# Side-chain swaps in a nanobody against a DUF86 protein

A glycine sits within a helix at this site, leaving backbone exposed among leucine and isoleucine side chains. It belongs to the target, a DUF86 domain-containing protein from Salinisphaera, and the binder is a 125-residue nanobody. Every structure and binding effect here is computed, and none is measured.

Target sequence: MTRRPETYIYDALQAANAIEAFVVGQGYADYQESALLRSAVERQFEIIGEALNRLRQLDVELFARVRGGRQAIGLRNILIHGYASVDDAIVWATLEQDLPLMQVDLETLIASNPSDQ

Starting nanobody: EVQLQASGGGFVQPGGSLRLSCAASGYTRRFLIMGWFRQAPGKEREFVSAIINEGGGTTYYADSVKGRFTISRDNSKNTVYLQMNSLRAEDTATYYCAPVGLLAIFFGEVTSPYWGQGTQVTVSS

Predicted structure:
């Protein structure tokens, strides 16, 4: 095996934490008004979706423990297929509705790793 | 815990109108995008419409209902409405409200942990 599930879990969590840091204290209106913030958040969601897609391919049972994982992969597919008008509300809704659940589950999976002790 | 209560269904003739209501309550949670799904007997549940519950209230519609259905909200009551005009026999279904995400809007996949009781809409002569 050339890659371990823990690598993809860690990569997804780091990208999710970056999004949370980028948007701290900000709401949807702030997100709509900042092309820089939208680009940064979209890039991190692409990273999350790729990492979770790799996790699903490698270990579907671990992937199933990550709430929001299918949404993150779906969002990545929308972002990379080049639609210039990806609706900001869709990205923001994923951030608000799915990202927090995903973070909790990713953190739980990392905490179960012996190397964290 | 989130509670989603759909109401306002009934019997109408083709070309008639109905207005559905969805009251959402949750002690710790608010959904940015809420909307409507429907399920006809023997068919899979499908996306109908969605609205953003903040800002200007951007809306989304399935192609089959565009121009006939209008989704709206009342922020003071945490309530979402679906105004259904020019009803057709193929609109006959049980209508459910639920949080809406990208999988339903873009990929036709319908999942939610928050399905409540639906409201029946029957369009018949």

Numbering runs sequentially along each chain, without an antibody scheme. In the starting model, the binder's CDR3 loop covers target residues Arg70, Gln71, Gly74, Leu75, Ile78 and Ile90. CDR1 meets target Trp92 and Ala93, CDR2 meets target Ala89, and the binder's framework Tyr60 hydrogen-bonds to target Asp87. Each mutant is built on and compared with the baseline, the best design so far.

## 1. Phe106→Met

Predicted affinity following Phe106→Met turns out much lower. In the baseline, this CDR3 ring rests on target Ile78 and Ile90, whereas the mutant has no reliable bound pose. Methionine is also hydrophobic, but its flexible chain may be a poor substitute for a broad, rigid face. The starting design stays.

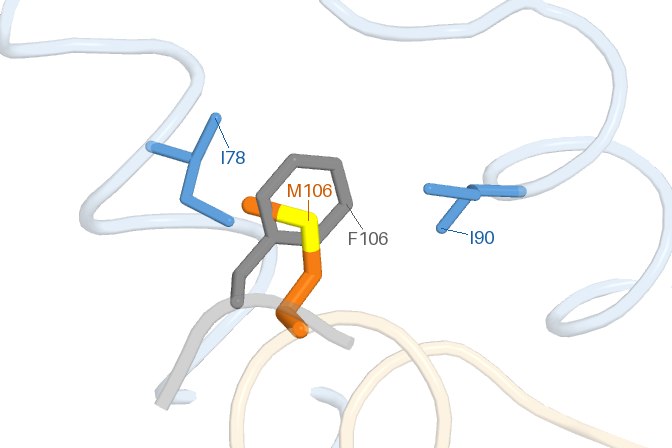
Phe106→Met beside target Ile78 and Ile90, with the old side chain gray, the new one orange and target residues blue. In every panel, a dashed line is a polar contact in that particular model; the discussion ignores those that don't recur across predictions.

## 2. Leu102→Ile and Ile105→Leu

The mutant with Leu102→Ile and Ile105→Leu, modelled against the target, shows about the same affinity. In CDR3, Leu102 lies against target Gly74, Leu75, Ile78 and Ile90, and isoleucine trades Gly74 for Gln71. Binder residue 105 only grazes target Ile90 either way.

The backbones of binder Leu32 and Val100 gain hydrogen bonds to target Glu96 and Gln97, respectively, without a net benefit. Both swaps preserve size and hydrophobicity, which may be why the pair is tolerated. Neither is carried forward.

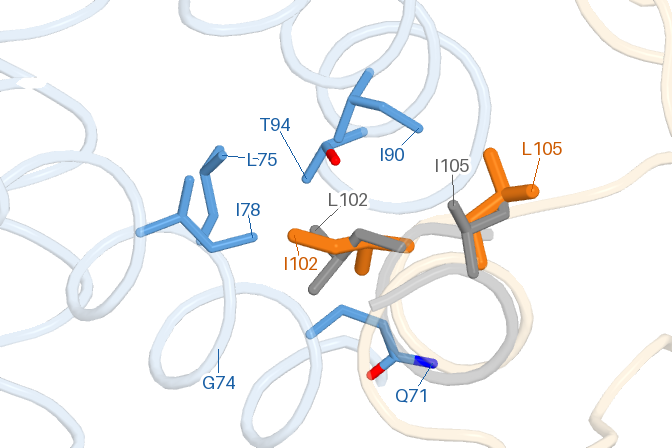
Leu102→Ile and Ile105→Leu near target Gln71, Gly74, Leu75, Ile78 and Ile90.

## 3. Phe106→Ile

Logged for Phe106→Ile: binder predicted far looser than the baseline. The ring's packing on target Ile78 and Ile90 gives way to an uncertain placement. With methionine also falling short, hydrophobicity alone seems insufficient here, and Phe106 stays.

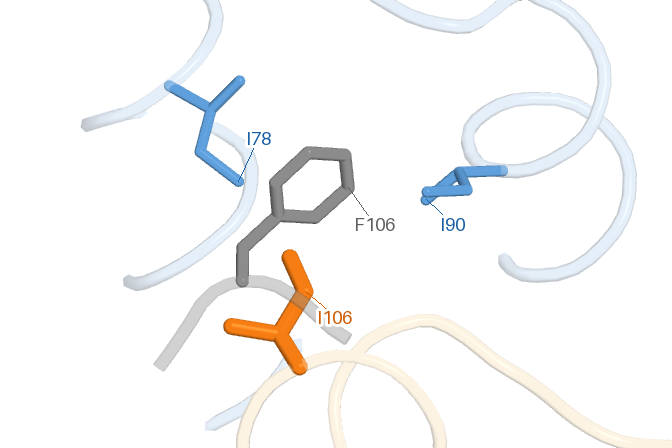
Phe106→Ile with target Ile78 and Ile90.

## 4. Ile33→Val

The Ile33→Val mutant is expected to bind much less tightly than the baseline. Ile33, in CDR1, sits against target Ala93, and with valine no dependable complex emerges. Alanine projects very little from its helix, so the binder may need isoleucine's extra carbon to reach it. The swap is dropped.

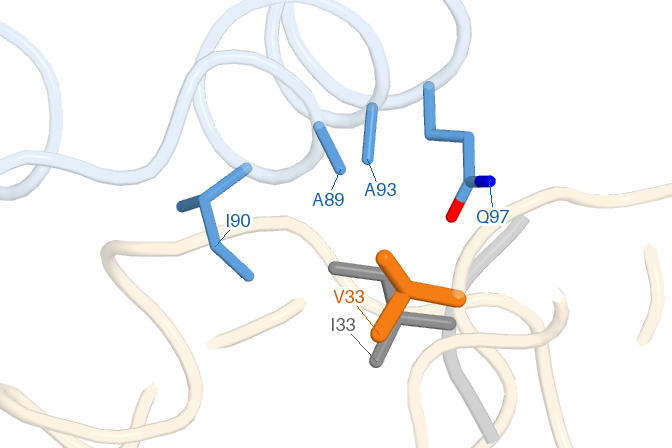
Ile33→Val with target Ala89, Ile90, Ala93 and Gln97.

## 5. Phe31→His and Leu102→Tyr

Computed affinity after Phe31→His and Leu102→Tyr comes out far lower. Phe31 in CDR1 only brushes target Gln97, while Leu102 occupies the patch around target Leu75. The mutant cannot be placed with confidence. Crowding by tyrosine is plausible, though this pair does not separate the two effects. The baseline holds.

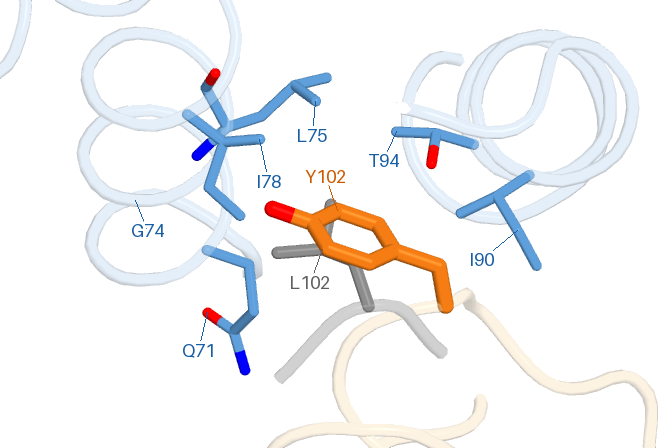
Leu102→Tyr among target Gly74, Leu75, Ile78 and Ile90.

## 6. Phe106→Asp

Mutant Phe106→Asp shows a large predicted loss in affinity. The contacts with target Ile78 and Ile90 are no longer resolved in any trustworthy pose. Aspartate removes the ring and would set a charge against side chains that cannot replace its surrounding water. Phenylalanine remains.

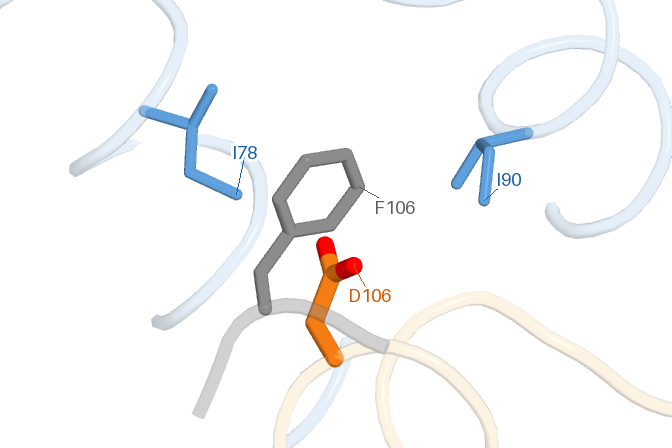
Phe106→Asp facing target Ile78 and Ile90.

## 7. Ile52→Asp

Logged for Ile52→Asp: modelled binding far looser than the baseline's. Ile52 in CDR2 leans on target Ala89, and the mutant finds no convincing position. Alanine's methyl group offers a carboxylate no partner, and nearby target Asp87 might repel it. The swap is set aside.

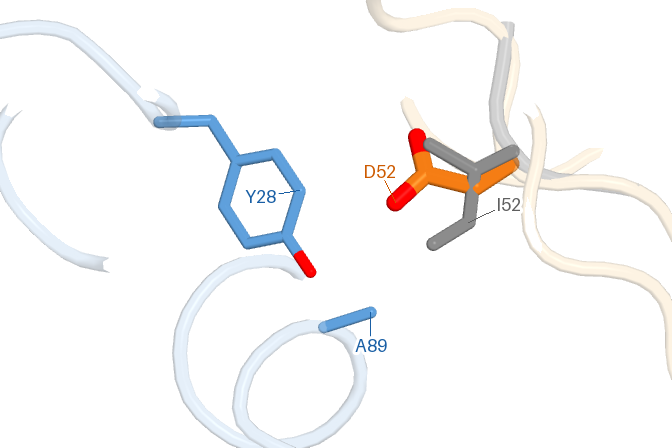
Ile52→Asp laid onto the earlier design's pose, with target Tyr28 and Ala89.

## 8. Leu102→Asp and Phe106→Thr

With Leu102→Asp and Phe106→Thr, the nanobody is predicted to hold the target far less tightly. Both original side chains cover target Ile78 and Ile90, and their polar replacements leave the binding mode undefined. Lost hydrophobic cover is a likely cause, with each swap's share unknown. Neither is kept.

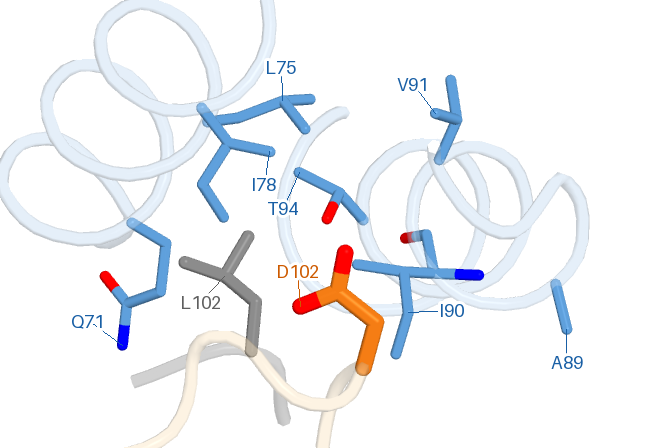
Leu102→Asp laid onto the earlier design's pose, near target Leu75, Ile78, Ile90 and Thr94.

## 9. Leu102→Asn

Predicted affinity following Leu102→Asn turns out lower. Leucine's contacts with target Gly74, Leu75, Ile78 and Ile90 give way to an unreliable pose. Asparagine branches much as leucine does but ends in a polar amide, suggesting that this patch needs nonpolar chemistry as well as shape. Leucine stays.

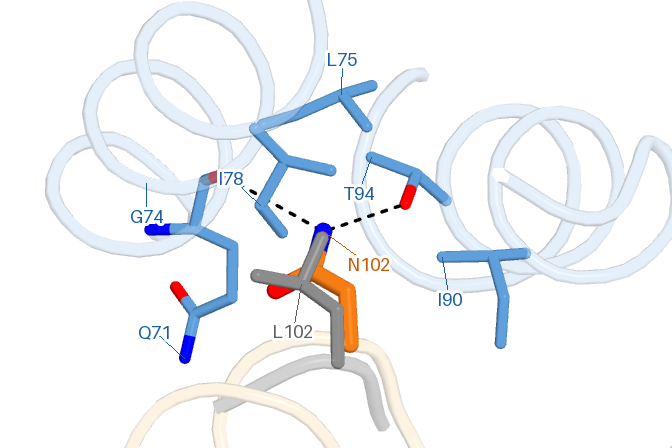
Leu102→Asn with target Gly74, Leu75, Ile78 and Ile90.

## 10. Leu102→Tyr

Leu102→Tyr alone, modelled against the target, gives a large loss in affinity. Where leucine fits beside target Leu75 and Ile90, tyrosine yields no well-defined complex, perhaps because its ring is too bulky. This swap could account for mutant 5 without any help from Phe31→His. The baseline is unchanged.

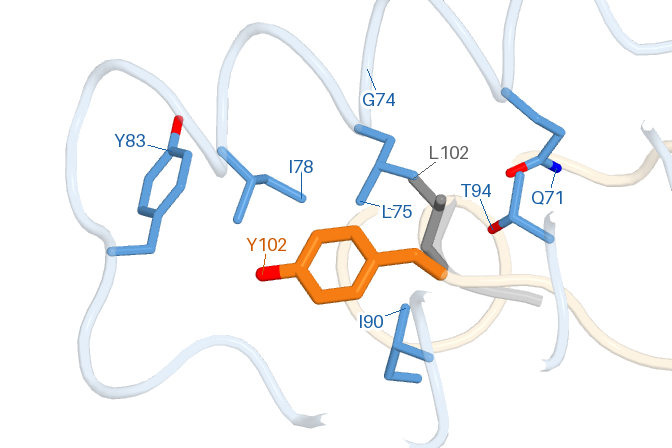
Leu102→Tyr with target Gly74, Leu75, Ile78, Tyr83 and Ile90.

## 11. Ile52→Val and Asn53→Thr

Logged for Ile52→Val with Asn53→Thr: binder predicted far tighter than the baseline. Valine keeps isoleucine's contact with target Ala89, and binder residue 53 has no consistent target partner before or after. These contacts do not explain the gain. CDR2 may settle more favorably, but neither swap can be credited alone. Both enter the new baseline.

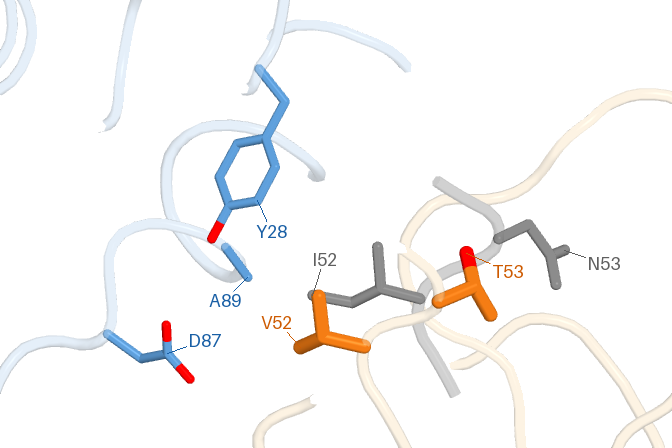
Ile52→Val and Asn53→Thr near target Tyr28, Asp87 and Ala89.

## 12. Glu54→Asp and Leu102→Phe

The mutant carrying Glu54→Asp and Leu102→Phe is expected to bind much less tightly than the new baseline. In that baseline, CDR2 Glu54 rests on target Tyr28, and Leu102 touches target Gln71, Gly74, Leu75, Ile90 and Thr94. The mutant has no credible pose. The shorter acid may lose its reach, the ring may crowd its neighbors, or both. The pair is dropped.

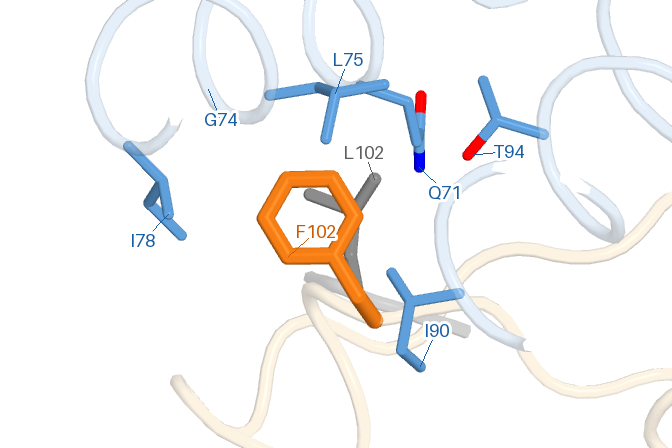
Leu102→Phe among target Gln71, Gly74, Leu75, Ile90 and Thr94.

## 13. Leu102→Met

Computed affinity after Leu102→Met is much lower. Methionine still meets target Gly74, Leu75 and Ile90, adding Ile78 while losing Gln71 and Thr94. Given the earlier tolerance of isoleucine, a compact, branched hydrocarbon seems to suit this spot better than a long, flexible chain. Leu102 remains.

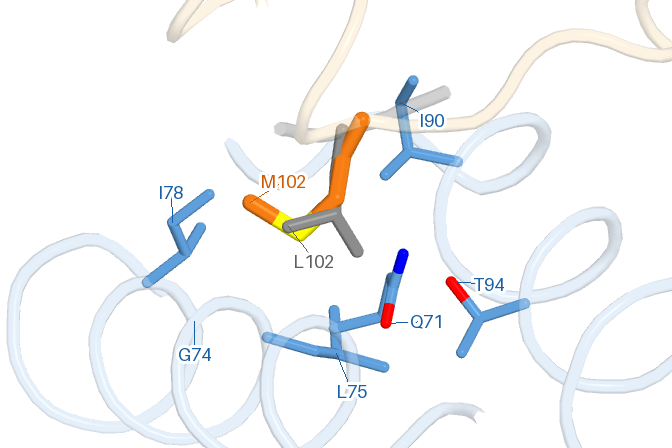
Leu102→Met with target Gln71, Gly74, Leu75, Ile78, Ile90 and Thr94.

## 14. Leu103→Phe and Phe107→Tyr

Leu103→Phe with Phe107→Tyr gives a large predicted loss in affinity. In CDR3, residue 103 moves from target Arg70 and Gln71 to Gln71, Ala72 and Leu75, while residue 107 keeps target Ile78 but leaves Gly74.

Binder Leu102 also loses target Gly74, although its backbone gains a hydrogen bond to target Thr94, and binder Ile105 now presses on target Ile90. The loop appears to shift, with new contacts that do not repay the old. This mutant alone cannot assign the cause, and the baseline stands.

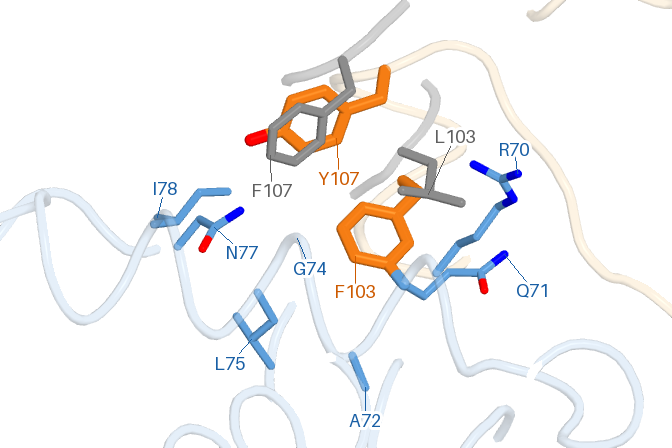
Leu103→Phe and Phe107→Tyr along target Arg70, Gln71, Ala72, Gly74, Leu75 and Ile78.

## 15. Ile105→Thr and Phe107→Trp

Logged for Ile105→Thr with Phe107→Trp: computed binding far looser. In the baseline, Ile105 skims target Ile90 and Phe107 lies over target Gly74 and Ile78. The mutant's placement is uncertain. Tryptophan may be too large, or threonine may disturb the loop. Neither swap goes forward.

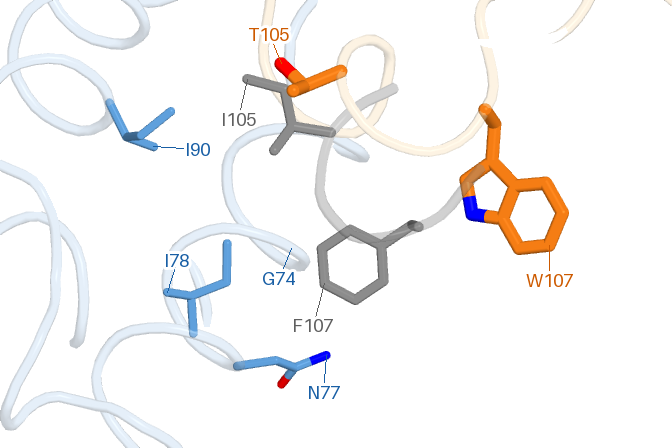
Phe107→Trp and Ile105→Thr laid onto the earlier design's pose, with target Gly74, Asn77, Ile78 and Ile90.

## 16. Ile33→Phe and Gly55→Asp

With Ile33→Phe and Gly55→Asp, binding is expected to be much weaker than the baseline's. Ile33 now nestles against target Ala89, Ile90 and Ala93, while CDR2 Gly55 just reaches target Gln32. No reliable complex appears for the mutant. A ring could overfill the space at 33, and losing glycine could strain CDR2. Both swaps are discarded.

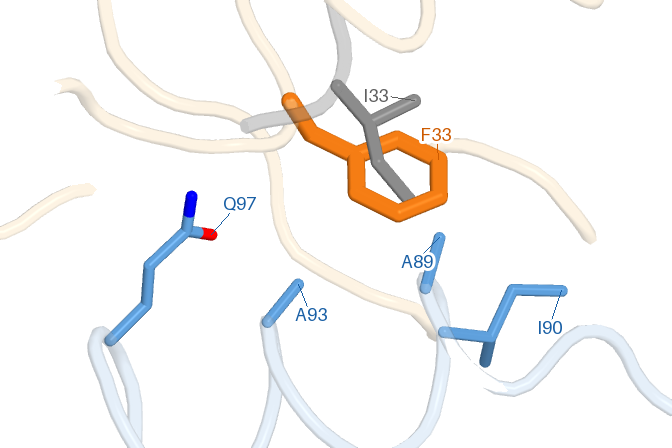
Ile33→Phe against target Ala89, Ile90, Ala93 and Gln97.

## 17. Glu109→His

Predicted affinity following Glu109→His turns out far lower. Glu109 in CDR3 forms a salt bridge with target Arg70. Histidine still touches and hydrogen-bonds to that arginine but lacks the negative charge, so charge pairing is probably what matters. Glutamate stays.

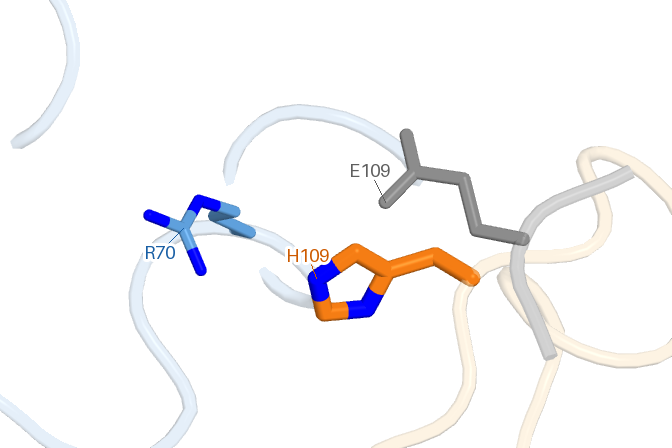
Glu109→His beside target Arg70.

## 18. Phe107→Tyr

Phe107→Tyr alone, modelled against the target, gives a gain in affinity. Phenylalanine lies on target Gly74 and Ile78. Tyrosine gives up Ile78, stays on Gly74 and hydrogen-bonds to that glycine's backbone, plausibly through its added hydroxyl. The loss in mutant 14 therefore points to Leu103→Phe, alone or in combination with tyrosine. Tyr107 joins the baseline.

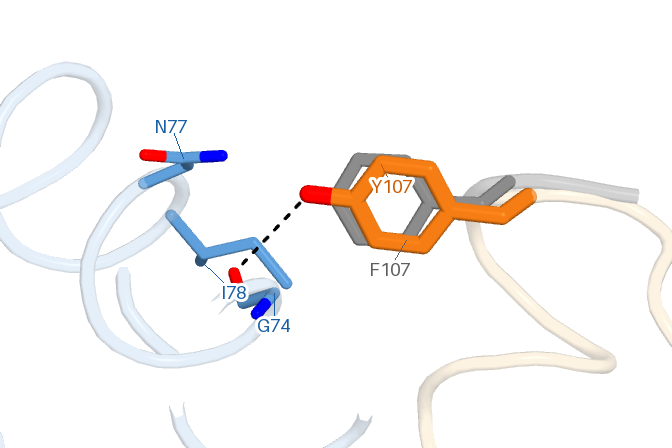
Phe107→Tyr with target Gly74, Asn77 and Ile78.

## The best design and what the target favors

The best design is mutant 18, carrying Ile52→Val, Asn53→Thr and Phe107→Tyr. It is predicted to bind far better than the start, with a confidently modelled interface.

Final nanobody: EVQLQASGGGFVQPGGSLRLSCAASGYTRRFLIMGWFRQAPGKEREFVSAIVTEGGGTTYYADSVKGRFTISRDNSKNTVYLQMNSLRAEDTATYYCAPVGLLAIFYGEVTSPYWGQGTQVTVSS

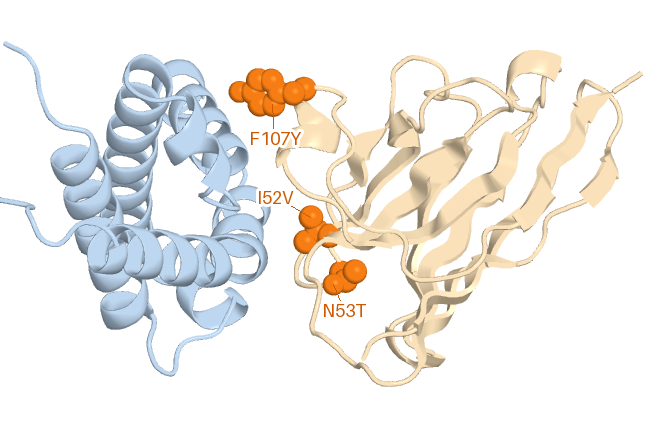
The whole final complex, with the target pale blue, the binder pale orange and side chains that differ from the start as orange spheres.

The predictions favor a closely fitted, hydrophobic CDR3 over target Gly74, Leu75, Ile78 and Ile90. That means a branched aliphatic residue at binder position 102, phenylalanine at 106, and tyrosine at 107 to reach the glycine's backbone. Beside target Arg70, they favor leucine at 103 and the negative charge of Glu109.

Against target Ala89 and Ala93, modest hydrophobic side chains do best: isoleucine at binder position 33, and valine at 52 together with threonine at 53. Binder Leu32 on target Tyr28, Ala89 and Trp92, Glu54 on target Tyr28, and Tyr60 at target Asp87 complete the interface, though none is tested alone.

The models disfavor polar residues, aromatic rings or methionine at 102, removal of the ring at 106, and probably a ring at 103. They also argue against shortening Ile33, placing an acid at 52, or giving up the salt bridge to target Arg70.